# Designing an antibody against a cupin protein

The target is a mannose-6-phosphate isomerase-like protein (cupin superfamily) from Enterobacterales.

Target sequence: MNTGSLAKIALELPEVWQSLILGKVGGANIKLIKMGGPGIPDESHADFDELLVVIEGEMALIVDGQAVILKAGDFYLIPKGASHRVPPGSHGTLLLIDRA

Starting antibody Fv (heavy chain H: and light chain L:, each numbered sequentially): VH: EVKLEESGGGLVQPGGSMKLSCATSGFTFSDHDMDWVRQSPEKGLEWVAEILIKAVNYATYYAESVKGRFTISRDDSKRRVYLQMNTLRAEDTGIYYCTGTSSKSFSPLYWGQGTLVTVSA VL: DVVMTQTPLSLPVSLGNQASISCRSSQSLLMIKGKNLLHWYLQKPGQSPKLLIYKASDRASGVPDRFSGSGSGTDFTLKISRVEAEDLGVYFCSQALHWPITFGSGTKLEIK

Backbone model:
Amino acid sequence: MNTGSLAKIALELPEVWQSLILGKVGGANIKLIKMGGPGIPDESHADFDELLVVIEGEMALIVDGQAVILKAGDFYLIPKGASHRVPPGSHGTLLLIDRA
Amino acid sequence: EVKLEESGGGLVQPGGSMKLSCATSGFTFSDHDMDWVRQSPEKGLEWVAEILIKAVNYATYYAESVKGRFTISRDDSKRRVYLQMNTLRAEDTGIYYCTGTSSKSFSPLYWGQGTLVTVSA
Amino acid sequence: DVVMTQTPLSLPVSLGNQASISCRSSQSLLMIKGKNLLHWYLQKPGQSPKLLIYKASDRASGVPDRFSGSGSGTDFTLKISRVEAEDLGVYFCSQALHWPITFGSGTKLEIK
């Protein structure tokens, strides 16, 4: 897939929080995710950073105990080792960039 | 030792109201989303409502079957959760459990012993 | 709503034997990074449910290693390698990925 609308493609995804890999760039995966439901439990990654970009909608995020609301166009770069979770209330389209 | 104790159940007529309370101890209450889950022979375990932590403004979520009739609330200073139940129906009959939700799994981790609510003419 | 279907509904077993319980969901429970938001609970007679396995395969604190969970997507299995008397009760699976959170109807494990 070389081109497309992120928000339109995300609407067609059958399941929340299941990623579609759009492609790889320099060893990083570029993933598209539909947000919804109760969210994502606490997680951390010892050996890579994660870039979250909200394309459409709103993401509630807790990083190392600190709540953040990301709106369309906002990003959050989660450093390796940071504990993070997605509480309920997130909806819309998320672009995730992490290690392959 | 983690402890959750529900109270306030009993017999109530259809259309009536009842308020359940849950006293908790032995864990950091303010760190946990709190839920009510009910159990009946006919429907088994049913999630009823959830109230989130202060960091996300105590946001609340309800099962469709109770939306508009039930209100979940919490008092972090007292380490208590409440369920105000209005316009009760026979299908609301069951054992109501107060639960503390794990942030690591989003599963009910801590469960109380339950309080019986019977809605009958 | 996501329907959680457990089989069998009743499982008679001799002590010391293996038991296997199946849980199937009507929608995928697989989320990012290969994790499945499928949980198992045990409700012993006269008690409330207690978390046994979370995220399909992780044992909760204090749960013996004779309990194991497996599966991905829509099909999940709980195994007990050597059933003991303390394992008797009703086992429930649940999912936490989709609103509303839903539970299986239960599998009663009992002595043959």
């Amino acid at each position: 897939m070389n081109t497309g609308s992120l928000a339109k493609i995300a609407l067609e995804l059958p399941e929340v929080w299941q990623s579609l890999i759009l492609g790889k760039v320099g060893g990083a995966n570029i993933k598209l995710i539909k947000m919804g439901g109760p969210g994502i439990p606490d997680e951390s990654h010892a050996d890579f950073d994660e870039l979250l970009v909200v394309i459409e909608g709103e993401m509630a995020l807790i990083v190392d105990g600190q709540a953040v609301i990301l709106k369309a166009g906002d990003f959050y770069l989660i450093p390796k080792g940071a504990s993070h979770r997605v509480p309920p209330g997130s909806h819309g389209t998320l672009l995730l960039i992490d290690r392959a | 030792e983690v402890k959750l104790e529900e109270s306030g159940g009993g017999l109530v007529q259809p259309g009536g109201s009842m308020k359940l309370s849950c006293a908790t101890s032995g864990f950091t209450f303010s760190d946990h989303d709190m839920d009510w889950v009910r159990q009946s022979p006919e429907k088994g375990l049913e999630w009823v409502a959830e109230i989130l932590i202060k960091a996300v403004n105590y946001a609340t979520y309800y099962a469709e079957s109770v939306k508009g009739r039930f209100t979940i609330s919490r008092d972090d200073s007292k380490r208590r959760v409440y369920l105000q139940m209005n316009t009760l129906r026979a299908e609301d009959t069951g054992i109501y459990y107060c639960t503390g939700t794990s942030s690591k799994s989003f599963s009910p981790l801590y469960w109380g012993q339950g309080t019986l609510v019977t809605v009958s003419a | 709503d996501v329907v959680m279907t457990q089989t069998p509904l009743s499982l008679p077993v001799s002590l010391g034997n293996q038991a296997s319980i199946s849980c199937r969901s009507s929608q995928s429970l697989l989320m990012i990074k290969g994790k499945n938001l499928l949980h198992w609970y045990l409700q012993k007679p006269g008690q409330s449910p207690k978390l046994l396995i979370y995220k399909a395969s992780d044992r909760a604190s204090g749960v013996p290693d004779r309990f194991s969970g497996s599966g991905s997507g829509t099909d999940f299995t709980l195994k007990i390698s050597r059933v003991e008397a303390e394992d008797l009760g009703v086992y429930f699976c649940s999912q936490a990925l989709h609103w509303p959170i839903t539970f299986g109807s239960g599998t009663k494990l009992e002595i043959k």

All structures and outcomes here are computed predictions, and none comes from measurement.

## Around the CDR3 loops

Q: Is the mutant with glycine in place of H:Ser103 worth pursuing for binding?

A: No, it is predicted to bind worse than the baseline, the best design so far. Serine hydrogen-bonds to target Asp42 through both backbone and side chain, and rests against target Arg85. The mutant has no reliable pose, but losing the hydroxyl and loosening the loop are plausible costs.

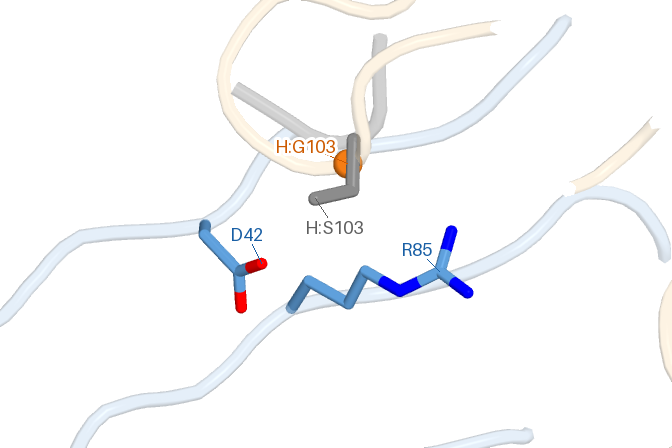
Glycine in place of H:Ser103 near target Asp42 and Arg85, with the old side chain gray, the new residue orange and the target blue. In every panel, a dashed line is a polar contact in that particular model; some don't hold up in repeat predictions, and the text doesn't count them.

Q: Would asparagine in place of H:Asp33, valine in place of H:Ala55 and L:Ser28, and glycine in place of L:Leu97 hurt how this binder sticks?

A: Yes, they are predicted to hurt badly. In the baseline, H:Asp33 forms a salt bridge with target Arg85, L:Ser28 meets target Glu15 and L:Leu97 lies against target Trp17. The mutant cannot be placed with confidence, and no single edit can be blamed.

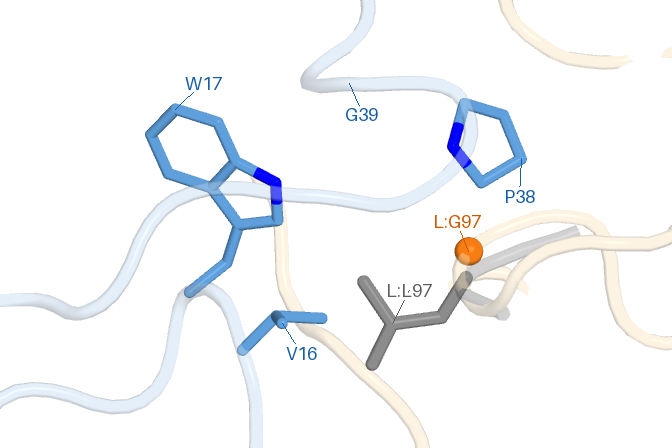
Glycine in place of L:Leu97, overlaid on the earlier pose beside target Val16, Trp17, Pro38 and Gly39.

Q: Could asparagine in place of H:Phe106 give a tighter hold?

A: Yes, a much tighter predicted hold, and this becomes the baseline. Phenylalanine lies along the target loop from Pro38 to Pro41. Asparagine keeps the Pro41 contact and hydrogen-bonds to the backbone of target Gly39. A small amide may suit this exposed backbone better than a bulky ring.

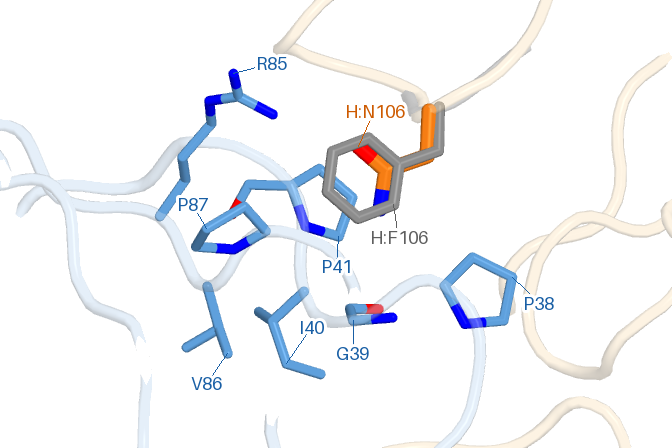
Asparagine in place of H:Phe106 beside target Pro38, Gly39, Ile40 and Pro41.

Q: Would glutamate in place of H:Asp33 and L:His98, serine in place of L:Leu97, and leucine in place of L:Trp99 hurt the binder's grip?

A: Yes, predicted binding weakens sharply. The salt bridge to target Arg85 survives, but L:Ser97 leaves target Trp17, and L:Leu99 only grazes Pro38 where tryptophan covers target Gly37, Pro38 and Pro88. Lost nonpolar surface is a likely cause, though the edits are not separated.

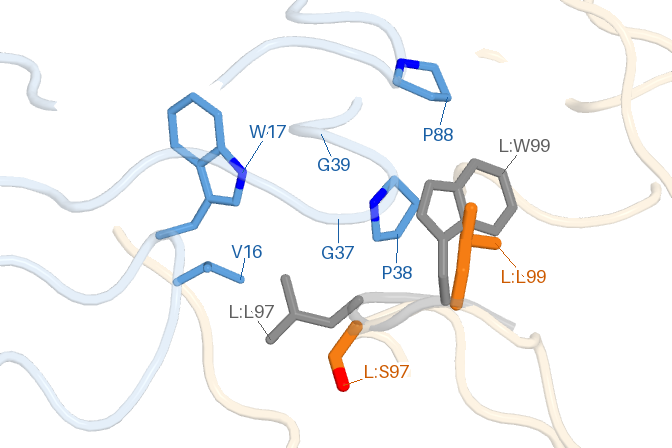
Leucine in place of L:Trp99 and serine in place of L:Leu97, near target Trp17, Gly37, Pro38 and Pro88.

## CDR-L1 and CDR-H3

Q: Is tyrosine in place of L:Lys33 worth pursuing for binding?

A: Yes, it is predicted to bind better and joins the baseline. Lysine touches target His45 and forms salt bridges with target Glu50 and Asp98. Tyrosine hydrogen-bonds to both acids, keeps His45 and adds target Phe48. Its ring probably fills the site better while its hydroxyl satisfies the carboxylates.

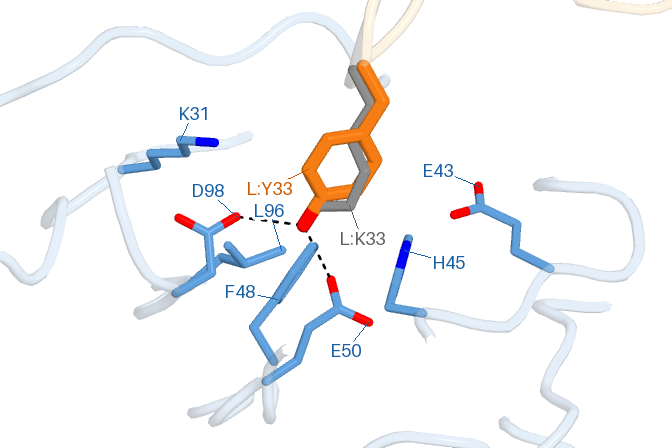
Tyrosine in place of L:Lys33 among target His45, Phe48, Glu50 and Asp98.

Q: Would tryptophan in place of H:Ser105 hurt how this binder sticks?

A: Yes, it is predicted to hurt. Both residues only brush target Pro41, so the added bulk gains nothing, and the contacts do not explain the loss.

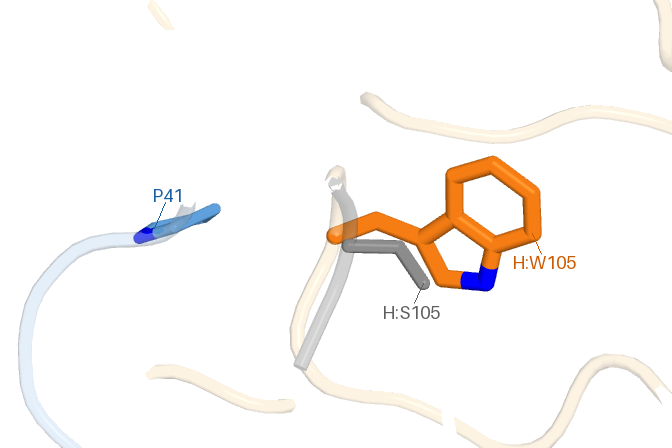
Tryptophan in place of H:Ser105 near target Pro41.

Q: Could aspartate in place of L:Gly34 give a tighter hold?

A: No, the predicted hold stays similar, so the baseline keeps glycine. Neither residue makes lasting contact with the target, which probably leaves the new charge without a partner.

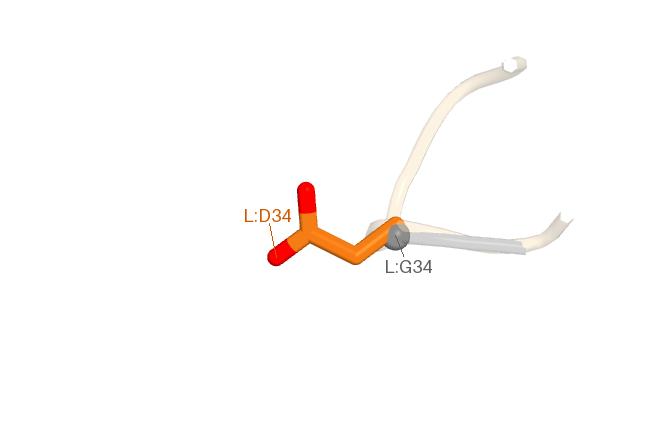
Aspartate in place of L:Gly34, with no target residue close enough to draw.

## CDR-H2 and the light-chain loops

Q: Would leucine in place of H:Ala55 hurt the binder's grip?

A: No, binding is expected to hold steady. Alanine just reaches target Ala67, while leucine sits against both Ala67 and Ile62. The extra contact brings no clear benefit, and the edit is not kept.

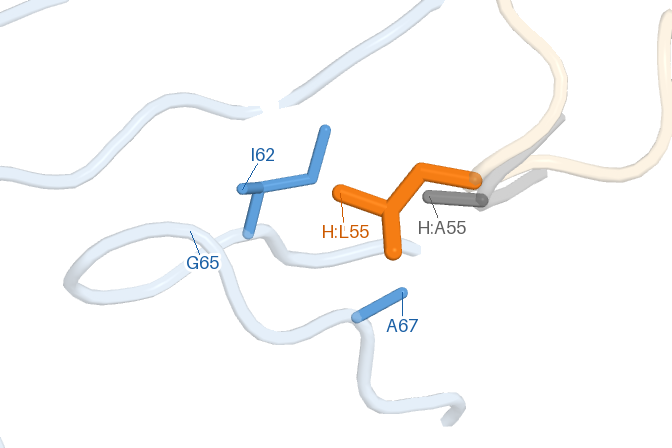
Leucine in place of H:Ala55 beside target Ile62, Gly65 and Ala67.

Q: Is the mutant with tyrosine in place of H:Glu50, valine in place of H:Ala55, threonine in place of L:Leu30 and serine in place of L:Ala96 worth pursuing?

A: Yes, it is predicted to bind better, and all four edits enter the baseline. Three marginal contacts firm up: H:Tyr50 rests on target Pro88, H:Val55 meets target Ile62, Gln66 and Ala67, and the L:Thr30 backbone hydrogen-bonds to target Gln18. L:Ser96, like alanine, only skims target Pro38. The credit belongs to the set as a whole.

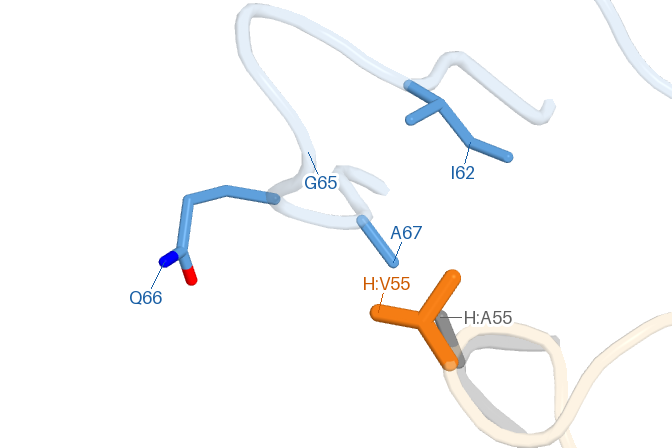
Valine in place of H:Ala55 beside target Ile62, Gln66 and Ala67.

Q: Would phenylalanine in place of L:Leu37 hurt how this binder sticks?

A: Yes, it is predicted to hurt badly. Both side chains lie against target Pro41, although the mutant's L:Tyr33 loses its packing against target Glu50. The rigid ring may fit poorly, but the contacts hardly explain so large a drop.

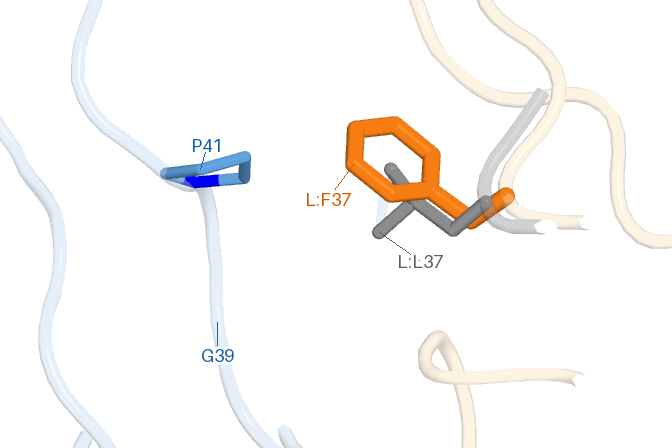
Phenylalanine in place of L:Leu37 near target Gly39 and Pro41.

Q: Could leucine in place of H:Ile53 and L:Ile32, arginine in place of H:Asn106, and phenylalanine in place of L:Tyr33 give a tighter hold?

A: No, the predicted hold is far looser. Without a hydroxyl, L:Phe33 loses the hydrogen bonds to target Glu50 and Asp98 and retains only His45. H:Arg106 trades target Pro41 for Pro38, while L:Leu32 keeps its backbone bond to target Trp17. The missing hydroxyl is a suspect, but is not tested alone.

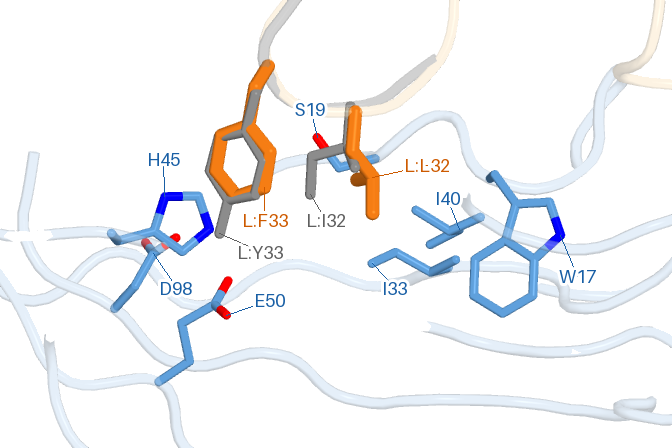
Phenylalanine in place of L:Tyr33 and leucine in place of L:Ile32, near target Trp17, His45, Glu50 and Asp98.

Q: Would methionine in place of H:Leu52, isoleucine in place of L:Thr30 and L:Leu97, and valine in place of L:His98 hurt the binder's grip?

A: Yes, predicted binding falls steeply. H:Met52 still meets target Pro88, and L:Ile30 keeps the backbone bond to target Gln18. However, L:Ile97 gives up leucine's packing against target Val16 and Trp17. Branching near the backbone may be a poor fit there, though the other edits could contribute.

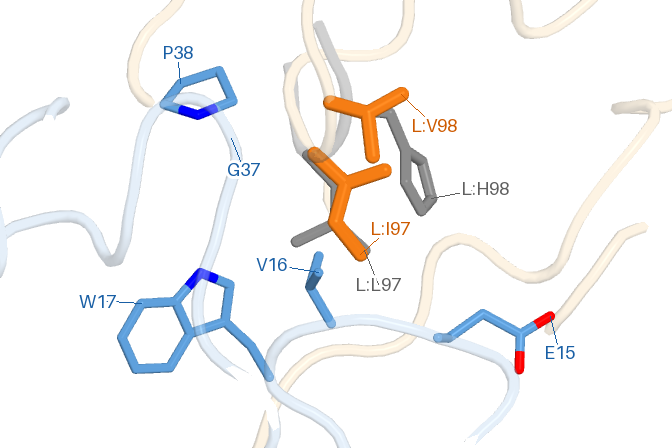
Isoleucine in place of L:Leu97 and valine in place of L:His98, near target Val16, Trp17 and Pro38.

## Around target Arg85 and Pro88

Q: Is asparagine in place of H:Asp33, on its own, worth pursuing?

A: No, it is predicted to bind worse. The salt bridge with target Arg85 disappears, and asparagine finds no stable replacement. Since the two side chains are similar in shape, the negative charge probably matters.

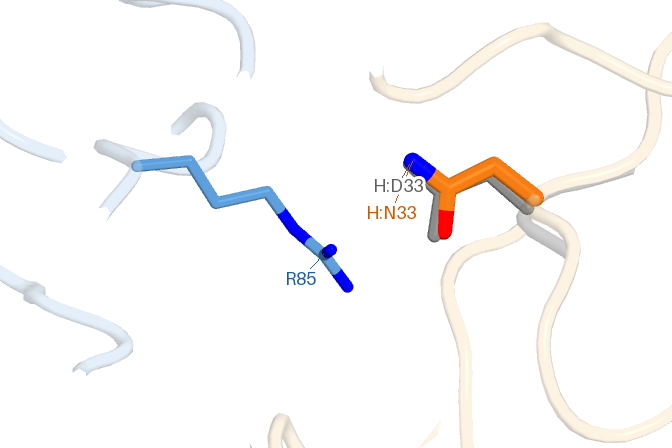
Asparagine in place of H:Asp33 near target Arg85.

Q: Would valine in place of H:Leu52 hurt how this binder sticks?

A: No, the prediction shows no real effect, and the baseline stands. Both residues contact target Pro88, suggesting some latitude in size, even though H:Tyr61 loses its hydrogen bond to that proline's backbone.

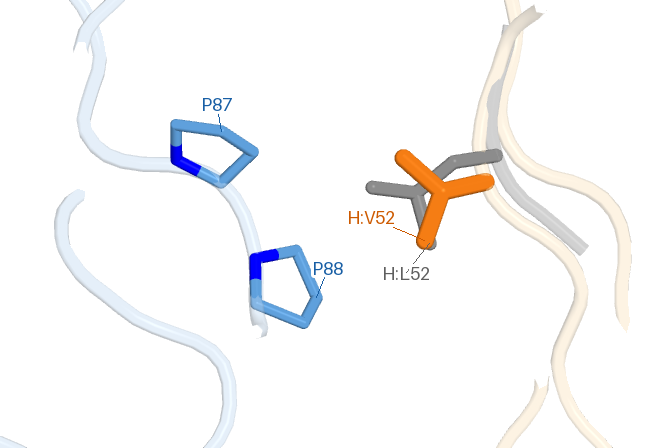
Valine in place of H:Leu52 beside target Pro87 and Pro88.

## CDR-L1 and the heavy-chain contacts

Q: Could asparagine in place of L:Gln27 give a tighter hold?

A: No, the modelled hold stays similar, so glutamine remains. Asparagine turns a glancing contact with target Glu15 into a hydrogen bond, which may add little if water competes for it.

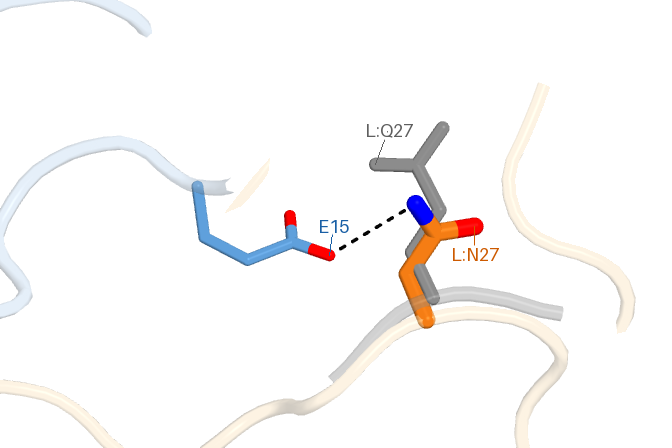
Asparagine in place of L:Gln27 beside target Glu15.

Q: Would leucine in place of H:Val55 hurt the binder's grip?

A: No, predicted binding holds steady, and valine stays. Leucine keeps target Ile62 and Ala67 but loses Gln66. Like the earlier comparison with alanine, this suggests a tolerant position.

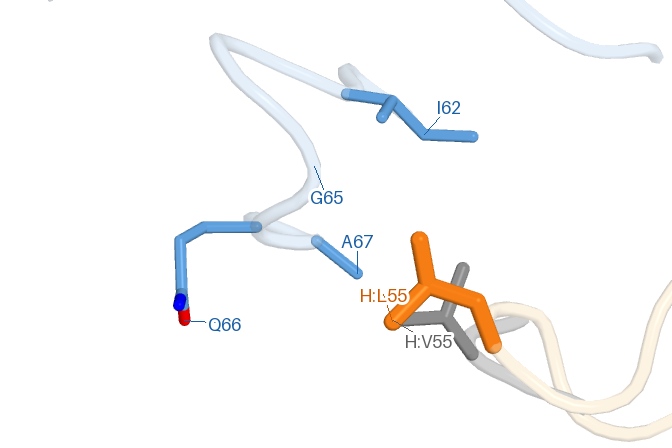
Leucine in place of H:Val55 beside target Ile62, Gln66 and Ala67.

Q: Is the mutant with glutamate in place of H:Asp33, glycine in place of L:Ser28, valine in place of L:Ile32 and alanine in place of L:Ile101 worth pursuing?

A: No, it is predicted to bind far worse. The salt bridge to target Arg85 and the backbone bond to target Trp17 persist. L:Gly28 swaps serine's contacts with target Glu15 and Gln18 for a backbone bond to Glu15, and L:Ala101 loses a faint touch on target Pro38. These modest changes leave the cause unclear.

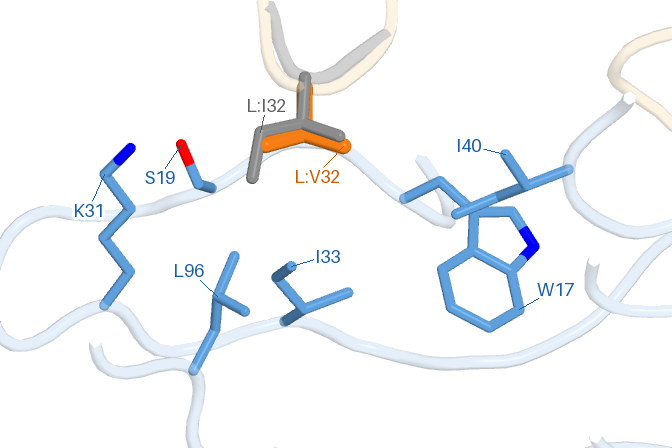
Valine in place of L:Ile32 near target Trp17, Ser19 and Ile33.

Q: Would alanine in place of L:Leu37 hurt how this binder sticks?

A: Yes, it is predicted to hurt. Alanine no longer reaches target Pro41, and L:Met31 loses target Trp17. With phenylalanine also faring poorly, the site seems to prefer leucine's size and shape.

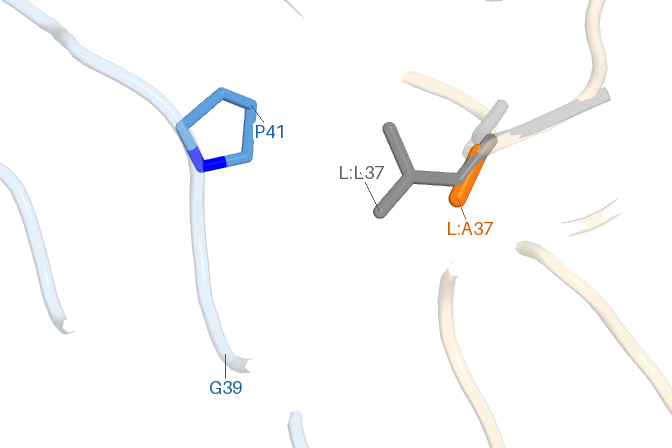
Alanine in place of L:Leu37 near target Gly39 and Pro41.

## What this target wants

The best design is the baseline carrying H:Tyr50, H:Val55, H:Asn106, L:Thr30, L:Tyr33 and L:Ser96. It has a confidently modelled interface and is predicted to bind far better than the start.

Its sequence: VH: EVKLEESGGGLVQPGGSMKLSCATSGFTFSDHDMDWVRQSPEKGLEWVAYILIKVVNYATYYAESVKGRFTISRDDSKRRVYLQMNTLRAEDTGIYYCTGTSSKSNSPLYWGQGTLVTVSA VL: DVVMTQTPLSLPVSLGNQASISCRSSQSLTMIYGKNLLHWYLQKPGQSPKLLIYKASDRASGVPDRFSGSGSGTDFTLKISRVEAEDLGVYFCSQSLHWPITFGSGTKLEIK

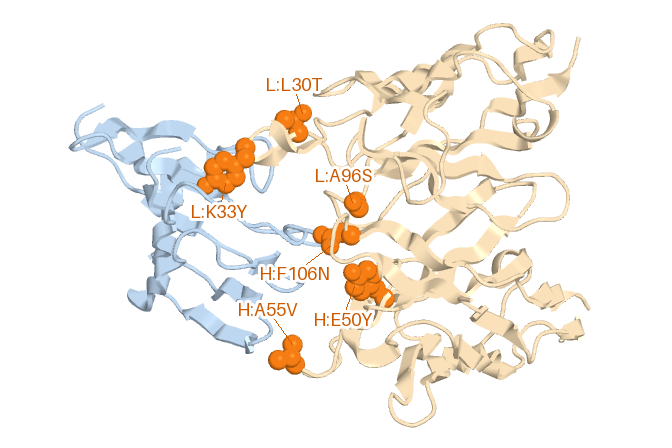
The final complex, with the target pale blue, the binder pale orange and the changed side chains as orange spheres.

From single edits, the predictions favor an acid at H:33 facing target Arg85, and serine at H:103 bonding to target Asp42. Beside target Pro41, they favor a small amide at H:106 and leucine at L:37. At L:33 they favor tyrosine, with its ring against target His45 and Phe48 and its hydroxyl toward Glu50 and Asp98.

Less directly, combined edits support keeping L:Leu97 against target Val16 and Trp17, and L:Trp99 across target Gly37, Pro38 and Pro88. H:52 and H:55 accept more than one aliphatic side chain.

The predictions argue against neutralizing H:33, putting glycine at H:103, shrinking L:37, or placing large rings at L:37, H:105 or H:106. An added contact, as at L:27 or H:55, does not by itself promise better predicted binding.